# A helical minibinder against a Rhizobium gluconokinase

The starting design was a 76-residue, four-helix minibinder that lay across gluconokinase from an unclassified Rhizobium, with helix 2 at the centre of the interface. All structures and outcomes here were computed, not measured.

Target sequence: MTQSDASKPIAINVMGVSGCGKTTVAEALAVALDADFIEGDALHPAENVAKMSRGEPLTDEDRVGWLESIGRALDSNLAKGRSTVTTCSALKKKYREALRQHAPDLIFVFLDISRETSFERVSHRPGHFMPASLVDSQFATLERPQAPERHVRVDGTSPVEEIVENVLQRIRML

Starting design: MEEEFERNADRMLRDGKPPDQLDFEQDDMFFYARRGVKDPAERAAARGIYRLMARFFERKGEPEAARFFEDLLRSL

Computed backbone of the complex, before any changes:
């Protein structure tokens, strides 16, 4: 993509349940788009980090505040003319709305995988299996993006290069 | 410190908020464990999350889930 093609920068959040490959796909997309990559977990406010370190669960308000920080980072990069790819599971529509509050044209790339695939991928060590109840909770929480939300749904079991090619083709049609 | 984790785990269980909903939606616990965490503050956060989850699942009567998080804690 040339500099003239990049005059309208793109913001993407790669979403999905644990084991879907968010970071791998997001890094590959960022390379393909000549975009910045922001790991969403790295943008937690210091108060959230402190709560987690002392075993205090984050509230929905804590999470929304963190998501808005990611959205502001996206907005800042877009204002500089820089395309950006972030990672965040973004399982609820409310969370996706918080991300879009400061980046209204944000595109969600939903890496869709089955419960079985999620369980298999997060249970990667012999004798260390993620319990089904943890996997079930993520799928119970998942509110799949639907129109008019700007999104692209892809099969998260496909090779990363195929996912990236598919996404690049389809985001042109949004 | 351990008493704080037990109290928080009891509250989560009582409130009907499964840790999966809180912790997996935040993604931090799996990203930190998989990436290898170099920042001391992020490592402390990961340790806190894993301890909380282990206590919660122990109290919920799911010892395999508790062991899963105890093993993650040891891997840090």
């Amino acid at each position: 993509m040339t500099q003239s093609d990049a005059s309208k920068p793109i913001a993407i959040n790669v979403m999905g349940v644990s084991g879907c490959g968010k970071t791998t796909v997001a890094e590959a997309l960022a390379v393909a788009l000549d975009a910045d990559f922001i790991e969403g977990d790295a943008l937690h406010p210091a108060e959230n980090v402190a709560k987690m370190s002392r075993g205090e669960p984050l509230t929905d308000e804590d999470r929304v505040g963190w998501l808005e920080s990611i959205g502001r980072a996206l907005d800042s990069n877009l204002a500089k003319g820089r395309s950006t790819v972030t990672t965040c599971s973004a399982l609820k529509k409310k969370y996706r709305e918080a991300l879009r509050q400061h980046a209204p044209d944000l595109i969600f790339v939903f890496l869709d995988i089955s419960r079985e695939t999620s369980f298999e991928r997060v249970s990667h060590r012999p004798g260390h299996f993620m319990p089904a109840s943890l996997v079930d909770s993520q799928f119970a929480t998942l509110e799949r993006p639907q129109a008019p939300e700007r999104h692209v749904r892809v099969d998260g079991t496909s090779p990363v290069e195929e996912i990236v090619e598919n996404v690049l083709q389809r985001i042109r049609m949004l | 410190m351990e008493e704080e984790f037990e109290r928080n785990a009891d509250r989560m269980l009582r409130d009907g908020k499964p840790p999966d909903q809180l912790d997996f939606e935040q993604d931090d616990m799996f990203f930190y464990a998989r990436r290898g965490v170099k920042d001391p503050a992020e490592r402390a956060a990961a340790r806190g999350i894993y301890r909380l989850m282990a206590r919660f699942f122990e109290r919920k009567g799911e010892p395999e889930a508790a062991r899963f998080f105890e093993d993650l804690l040891r891997s840090l």

Binder helix 1 and part of helix 3 covered the target's R54–P57 loop. Helix 2 reached target S18, D41 and Q138, while helix 4 rested against target H128–L134.

## The flanks and helix 2

The first variant combined R11->F, A41->G and E62->N. On the binder, R11 had no steady contact, A41 grazed target V49, and E62 hydrogen-bonded to target S133. Predicted affinity decreased relative to the starting design. No reliable pose emerged, so the cause could not be traced.

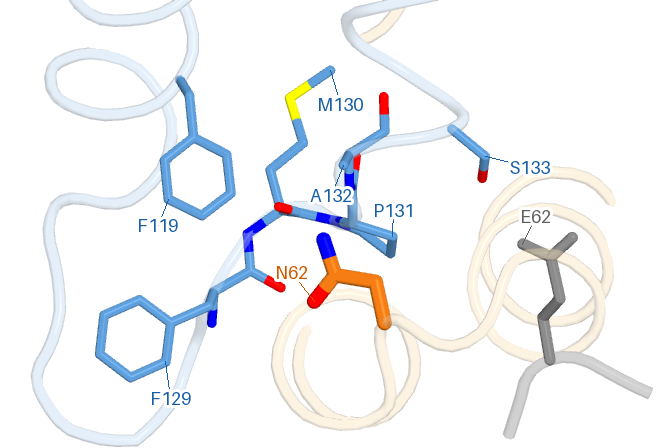
E62->N, laid onto the earlier pose near target F129–S133, with the old side chain gray, the new one orange and target residues blue. Each close-up shows one of several predicted models, with close polar atoms joined by dashes; a bond that most other predictions lack is treated as absent in the text.

Next, E62->L alone replaced that same partner of target S133. Computed binding went down, again without a dependable pose. Neither asparagine nor leucine keeps glutamate's charge and reach, which may have mattered in this arrangement.

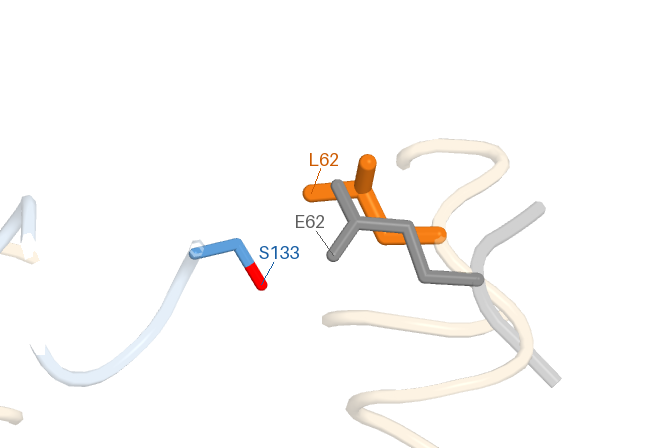
E62->L beside target S133.

D27->Y, A45->F and A65->L came together. Binder D27 had formed a salt bridge with target K22, while A45 lay against target V49 and M52, and A65 against target P131. The modelled interaction got weaker, and the binder's placement was uncertain. All three side chains grew, so crowding was plausible.

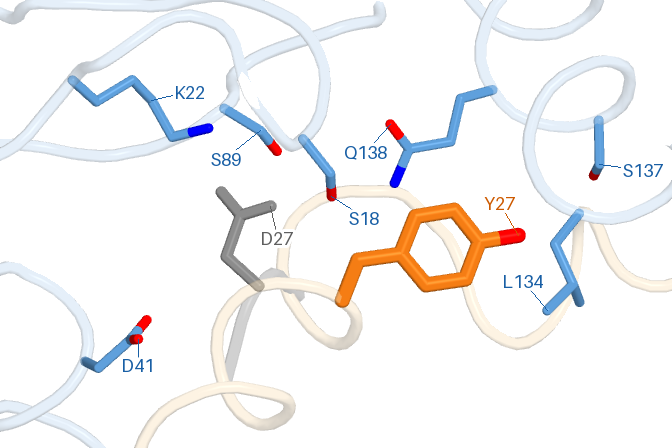
D27->Y, laid onto the earlier pose near target S18, K22, D41 and Q138.

Another variant carried F5->M, F24->L and G48->Q. Binder F5 had covered target R54 and G55, F24 had met target L134 and Q138, and G48 had skimmed target M52, S53 and G55. Predicted affinity fell. Without a trustworthy pose, the loss of aromatic packing was only a possible explanation.

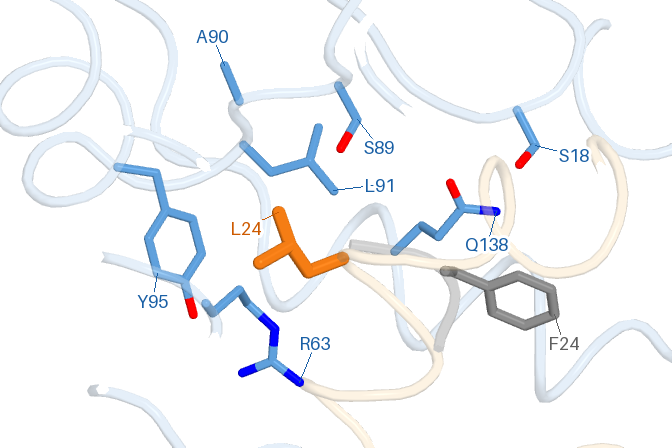
F24->L with target R63, S89, Y95 and Q138.

D23->A, F24->H and E25->L changed consecutive residues of helix 2. Binder D23 had no steady partner, F24 rested on target L134 and Q138, and E25 brushed target R63, S89, L91 and Y95. The modelled interaction got much stronger, and this variant became the running best.

The pose had shifted. Binder A23 packed against target Q138 and T141, with a backbone hydrogen bond to Q138. Binder H24 lay against target R63 and Y95 and hydrogen-bonded to the latter, while L25 made no lasting contact. Binder P19, L22 and Q26 gained packing along target L134–A140, and D27 gave up its salt bridge to target K22. A small alanine and a polar ring probably let the helix settle closer, though no replacement could be credited individually.

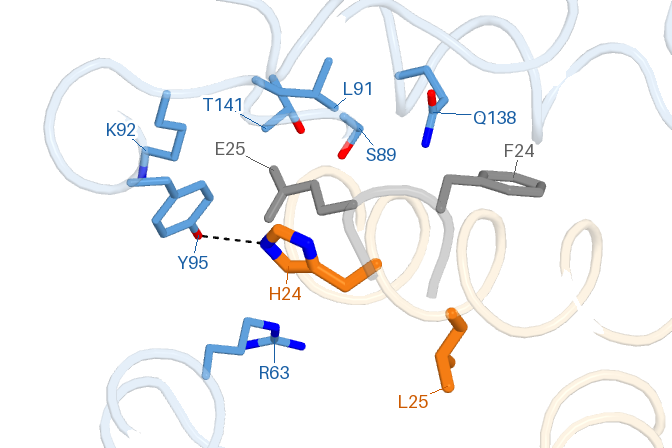
F24->H and E25->L near target R63, Y95 and Q138.

On this new background came A23->F, Q26->F and D27->E. Besides A23's contacts with target Q138 and T141, binder Q26 had touched target L134 and Q138, and D27 had hydrogen-bonded to target S89 and Q138. Computed binding went down. Binder F26 packed on target M130 and L134, but F23 only grazed target S137 and E27 found no steady partner. The larger side chains may have disturbed the close fit that those hydrogen bonds needed.

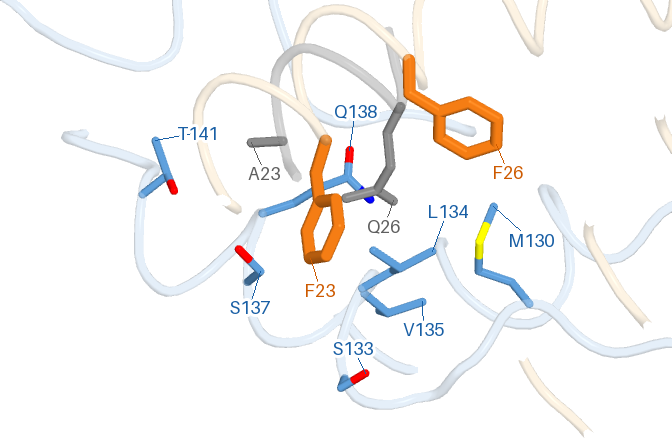
A23->F and Q26->F along target M130–T141.

## Aromatic contacts and the target's R54–P57 loop

F31->H, F57->I and F69->I replaced three binder phenylalanines. F31 had spanned target E39, D41 and A42, and the other two had leaned on target L134. Predicted affinity decreased sharply. Binder H31 kept only target D41, I57 still reached target L134, and I69 lost steady contact. Binder F30 also came away from target V122. Reduced hydrophobic coverage was a likely cause, although the three effects could not be separated.

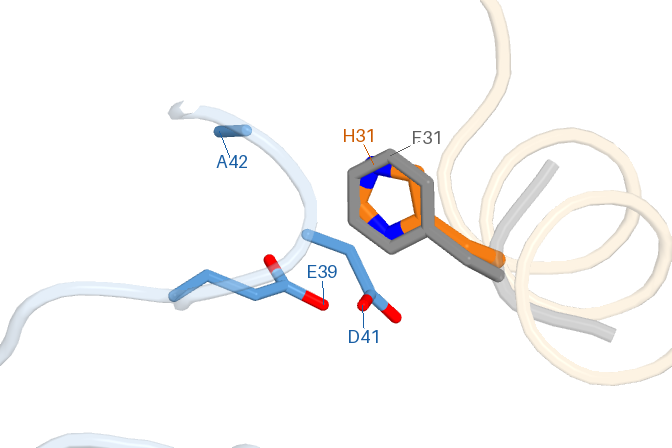
F31->H beside target E39, D41 and A42.

N8->H was paired with R35->H. Binder N8 had hydrogen-bonded to the backbone of target G55 and touched target P57, whereas R35 had hardly reached target E39. The modelled interaction weakened. Binder H8 packed along target G55–P57 without the hydrogen bond, and H35 remained marginal. An amide may suit that exposed backbone better than a ring does.

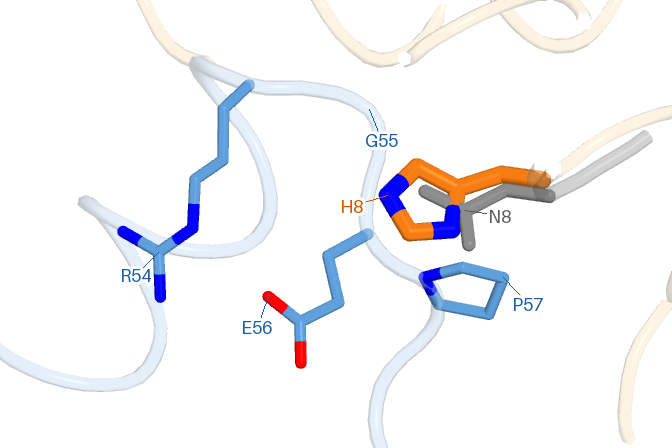
N8->H at the target's R54–P57 loop.

Then came F5->W, L52->F and D71->N. Binder F5 had rested on target R54 and G55, L52 on target G55 and P57, and D71 on target H128. Computed binding dropped. Binder W5 retained only target G55, F52 kept leucine's partners, and N71 lost its contact. The larger rings apparently found nothing extra to cover, and a new salt bridge from binder E4 to target R54 did not compensate.

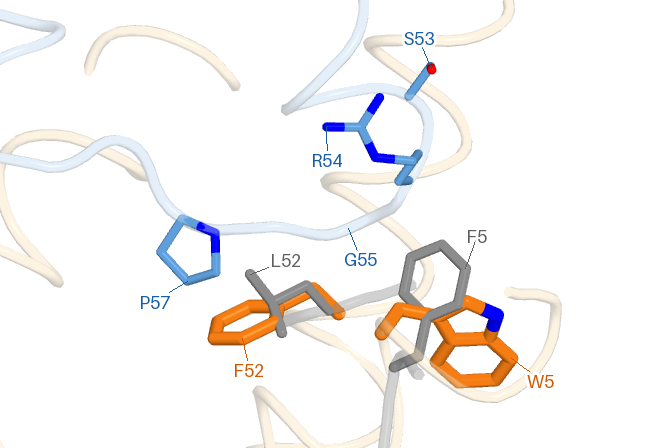
F5->W and L52->F against target S53, R54, G55 and P57.

## Around target L134, M52 and R63

Q26->M and D28->E were tried together. Binder Q26 had lain against target L134 and Q138. Binder D28 had hydrogen-bonded to target H44 and touched target M52, but sat near the like-charged target D41. Predicted affinity increased, making this the running best.

Binder M26 now reached target S18, V122, M130, L134, V135 and Q138, a largely hydrophobic pocket suited to a flexible, nonpolar chain. Binder E28 kept target M52 and formed a salt bridge with target R63, and D27 gained a hydrogen bond to target S18. Better filling, better charge placement or both could have been responsible.

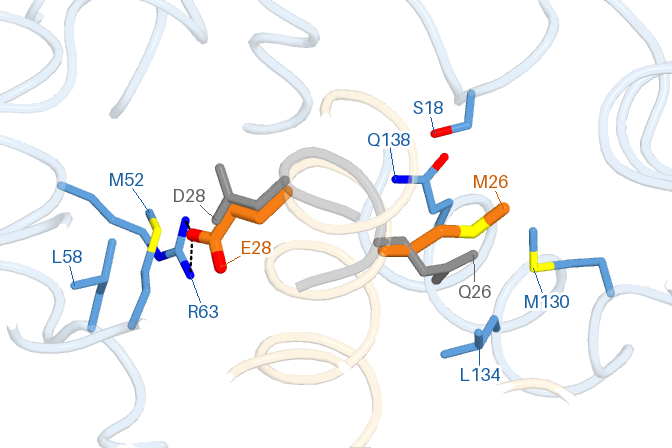
Q26->M and D28->E with target M52, R63, M130 and L134.

A45->Q and A65->W replaced the binder alanines facing target M52 and P131, respectively. Computed binding went down steeply, and no credible pose remained. As with the earlier phenylalanine and leucine at these positions, a shortage of room was a reasonable guess.

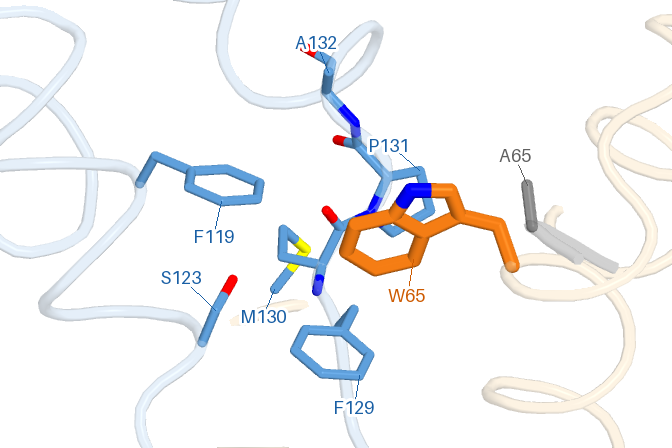
A65->W, laid onto the earlier pose near target F129, M130 and P131.

M53->L changed a single helix 3 residue that had packed on target L134. The modelled interaction got stronger, and the variant took over as the running best. Binder L53 itself only brushed target L134, but binder F57 gained contact with target P131. The benefit may have been indirect, with leucine letting neighbouring side chains settle differently.

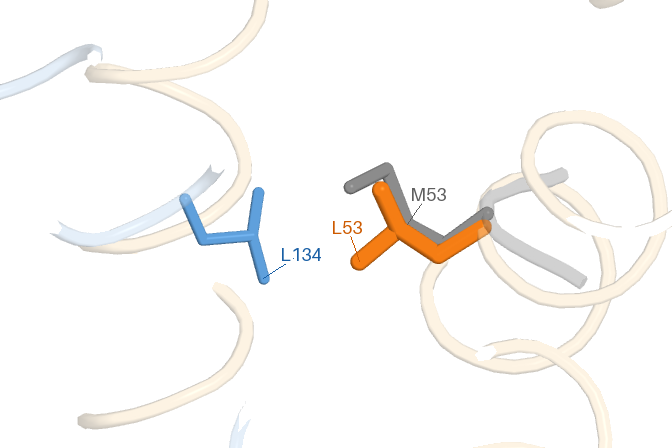
M53->L beside target L134.

Q21->N and L52->T altered binder residues that both touched target P57, with L52 also covering target G55. There was a large decrease in predicted affinity. Binder N21 hydrogen-bonded to target R63 instead, and T52 just grazed target G55. Both had left the proline, suggesting that covering its nonpolar ring was worth more than the new bond.

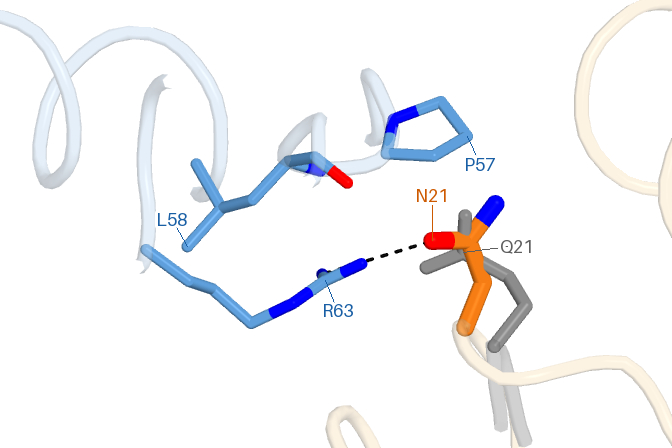
Q21->N near target P57, L58 and R63.

## The surface around target S18 and Q138

M26->W replaced the methionine lodged among target S18, V122, M130, L134, V135 and Q138. The modelled interaction got much weaker. Binder W26 hydrogen-bonded to target S18 but missed target V135, and binder M29, A45 and F69 lost their contacts with target M130, M52 and P131, respectively. The bulky indole probably propped the surfaces apart.

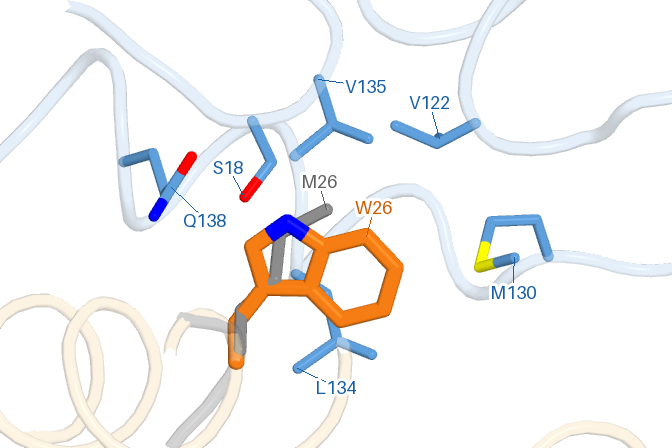
M26->W among target S18, V122, M130, L134, V135 and Q138.

M26->F replaced the same methionine in the same pocket. Computed binding went down, though less than with tryptophan. Binder F26 touched all of methionine's partners, so the contacts did not explain the loss. A rigid ring may simply have fitted less comfortably.

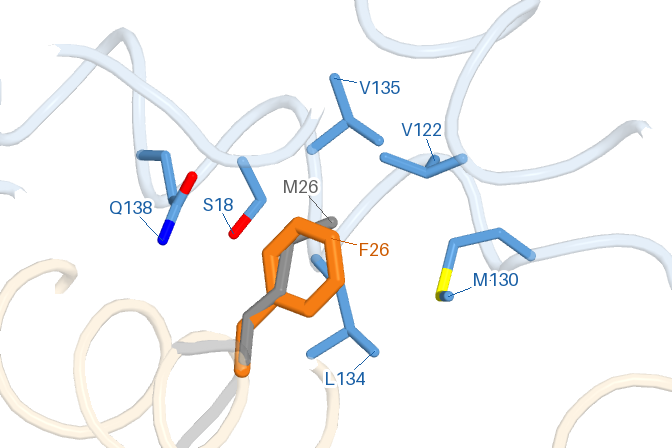
M26->F with target V122, M130, L134 and V135.

D27->G removed the binder side chain that hydrogen-bonded to target S18, S89 and Q138. Predicted affinity fell greatly. The pose moved, binder G27 scarcely reached target S18 and Q138, and binder Q21 and F57 lost packing elsewhere. The aspartate likely anchored helix 2, and glycine may also have loosened the helix itself.

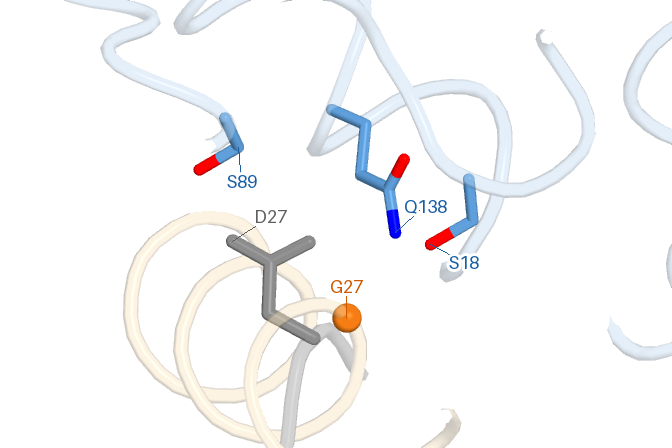
D27->G near target S18, S89 and Q138.

## The whole interface

The best design overall was the M53->L variant, which also carried D23->A, F24->H, E25->L, Q26->M and D28->E. Its predicted affinity was far higher than the starting design's, and its modelled pose was confident.

Final design: MEEEFERNADRMLRDGKPPDQLAHLMDEMFFYARRGVKDPAERAAARGIYRLLARFFERKGEPEAARFFEDLLRSL

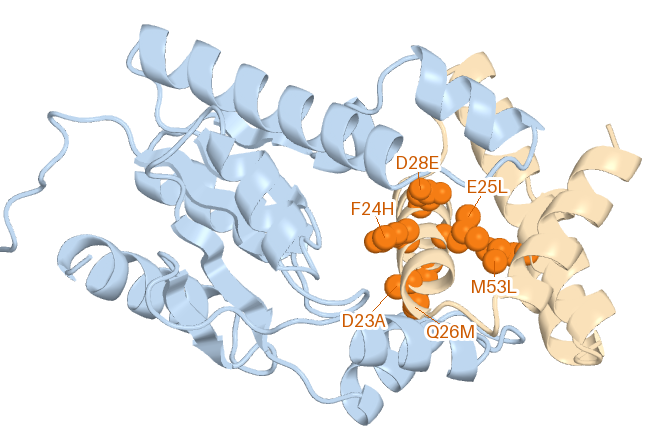
The final complex, with the target pale blue, the binder pale orange and side chains that differ from the start as orange spheres.

The predictions favored a closely seated helix 2. Single replacements gave the clearest guidance: aspartate at binder position 27 for target S18, S89 and Q138, methionine over aromatics at 26 for the pocket by target V122 and L134, and leucine over methionine at 53.

Evidence from combined replacements pointed to a small residue at binder position 23 against target Q138 and T141, and histidine at 24 against target R63 and Y95. Glutamate at binder position 28 also came with a gain, although its salt bridge was absent from the final model. Around the edges, the predictions leaned toward keeping binder N8, Q21 and L52 on the target's G55–P57 loop, F31 over target E39–A42, and F57 and F69 on target P131 and L134.

They argued against removing binder D27, enlarging binder A23, A45 or A65, or adding bulky rings where a slimmer side chain already fitted.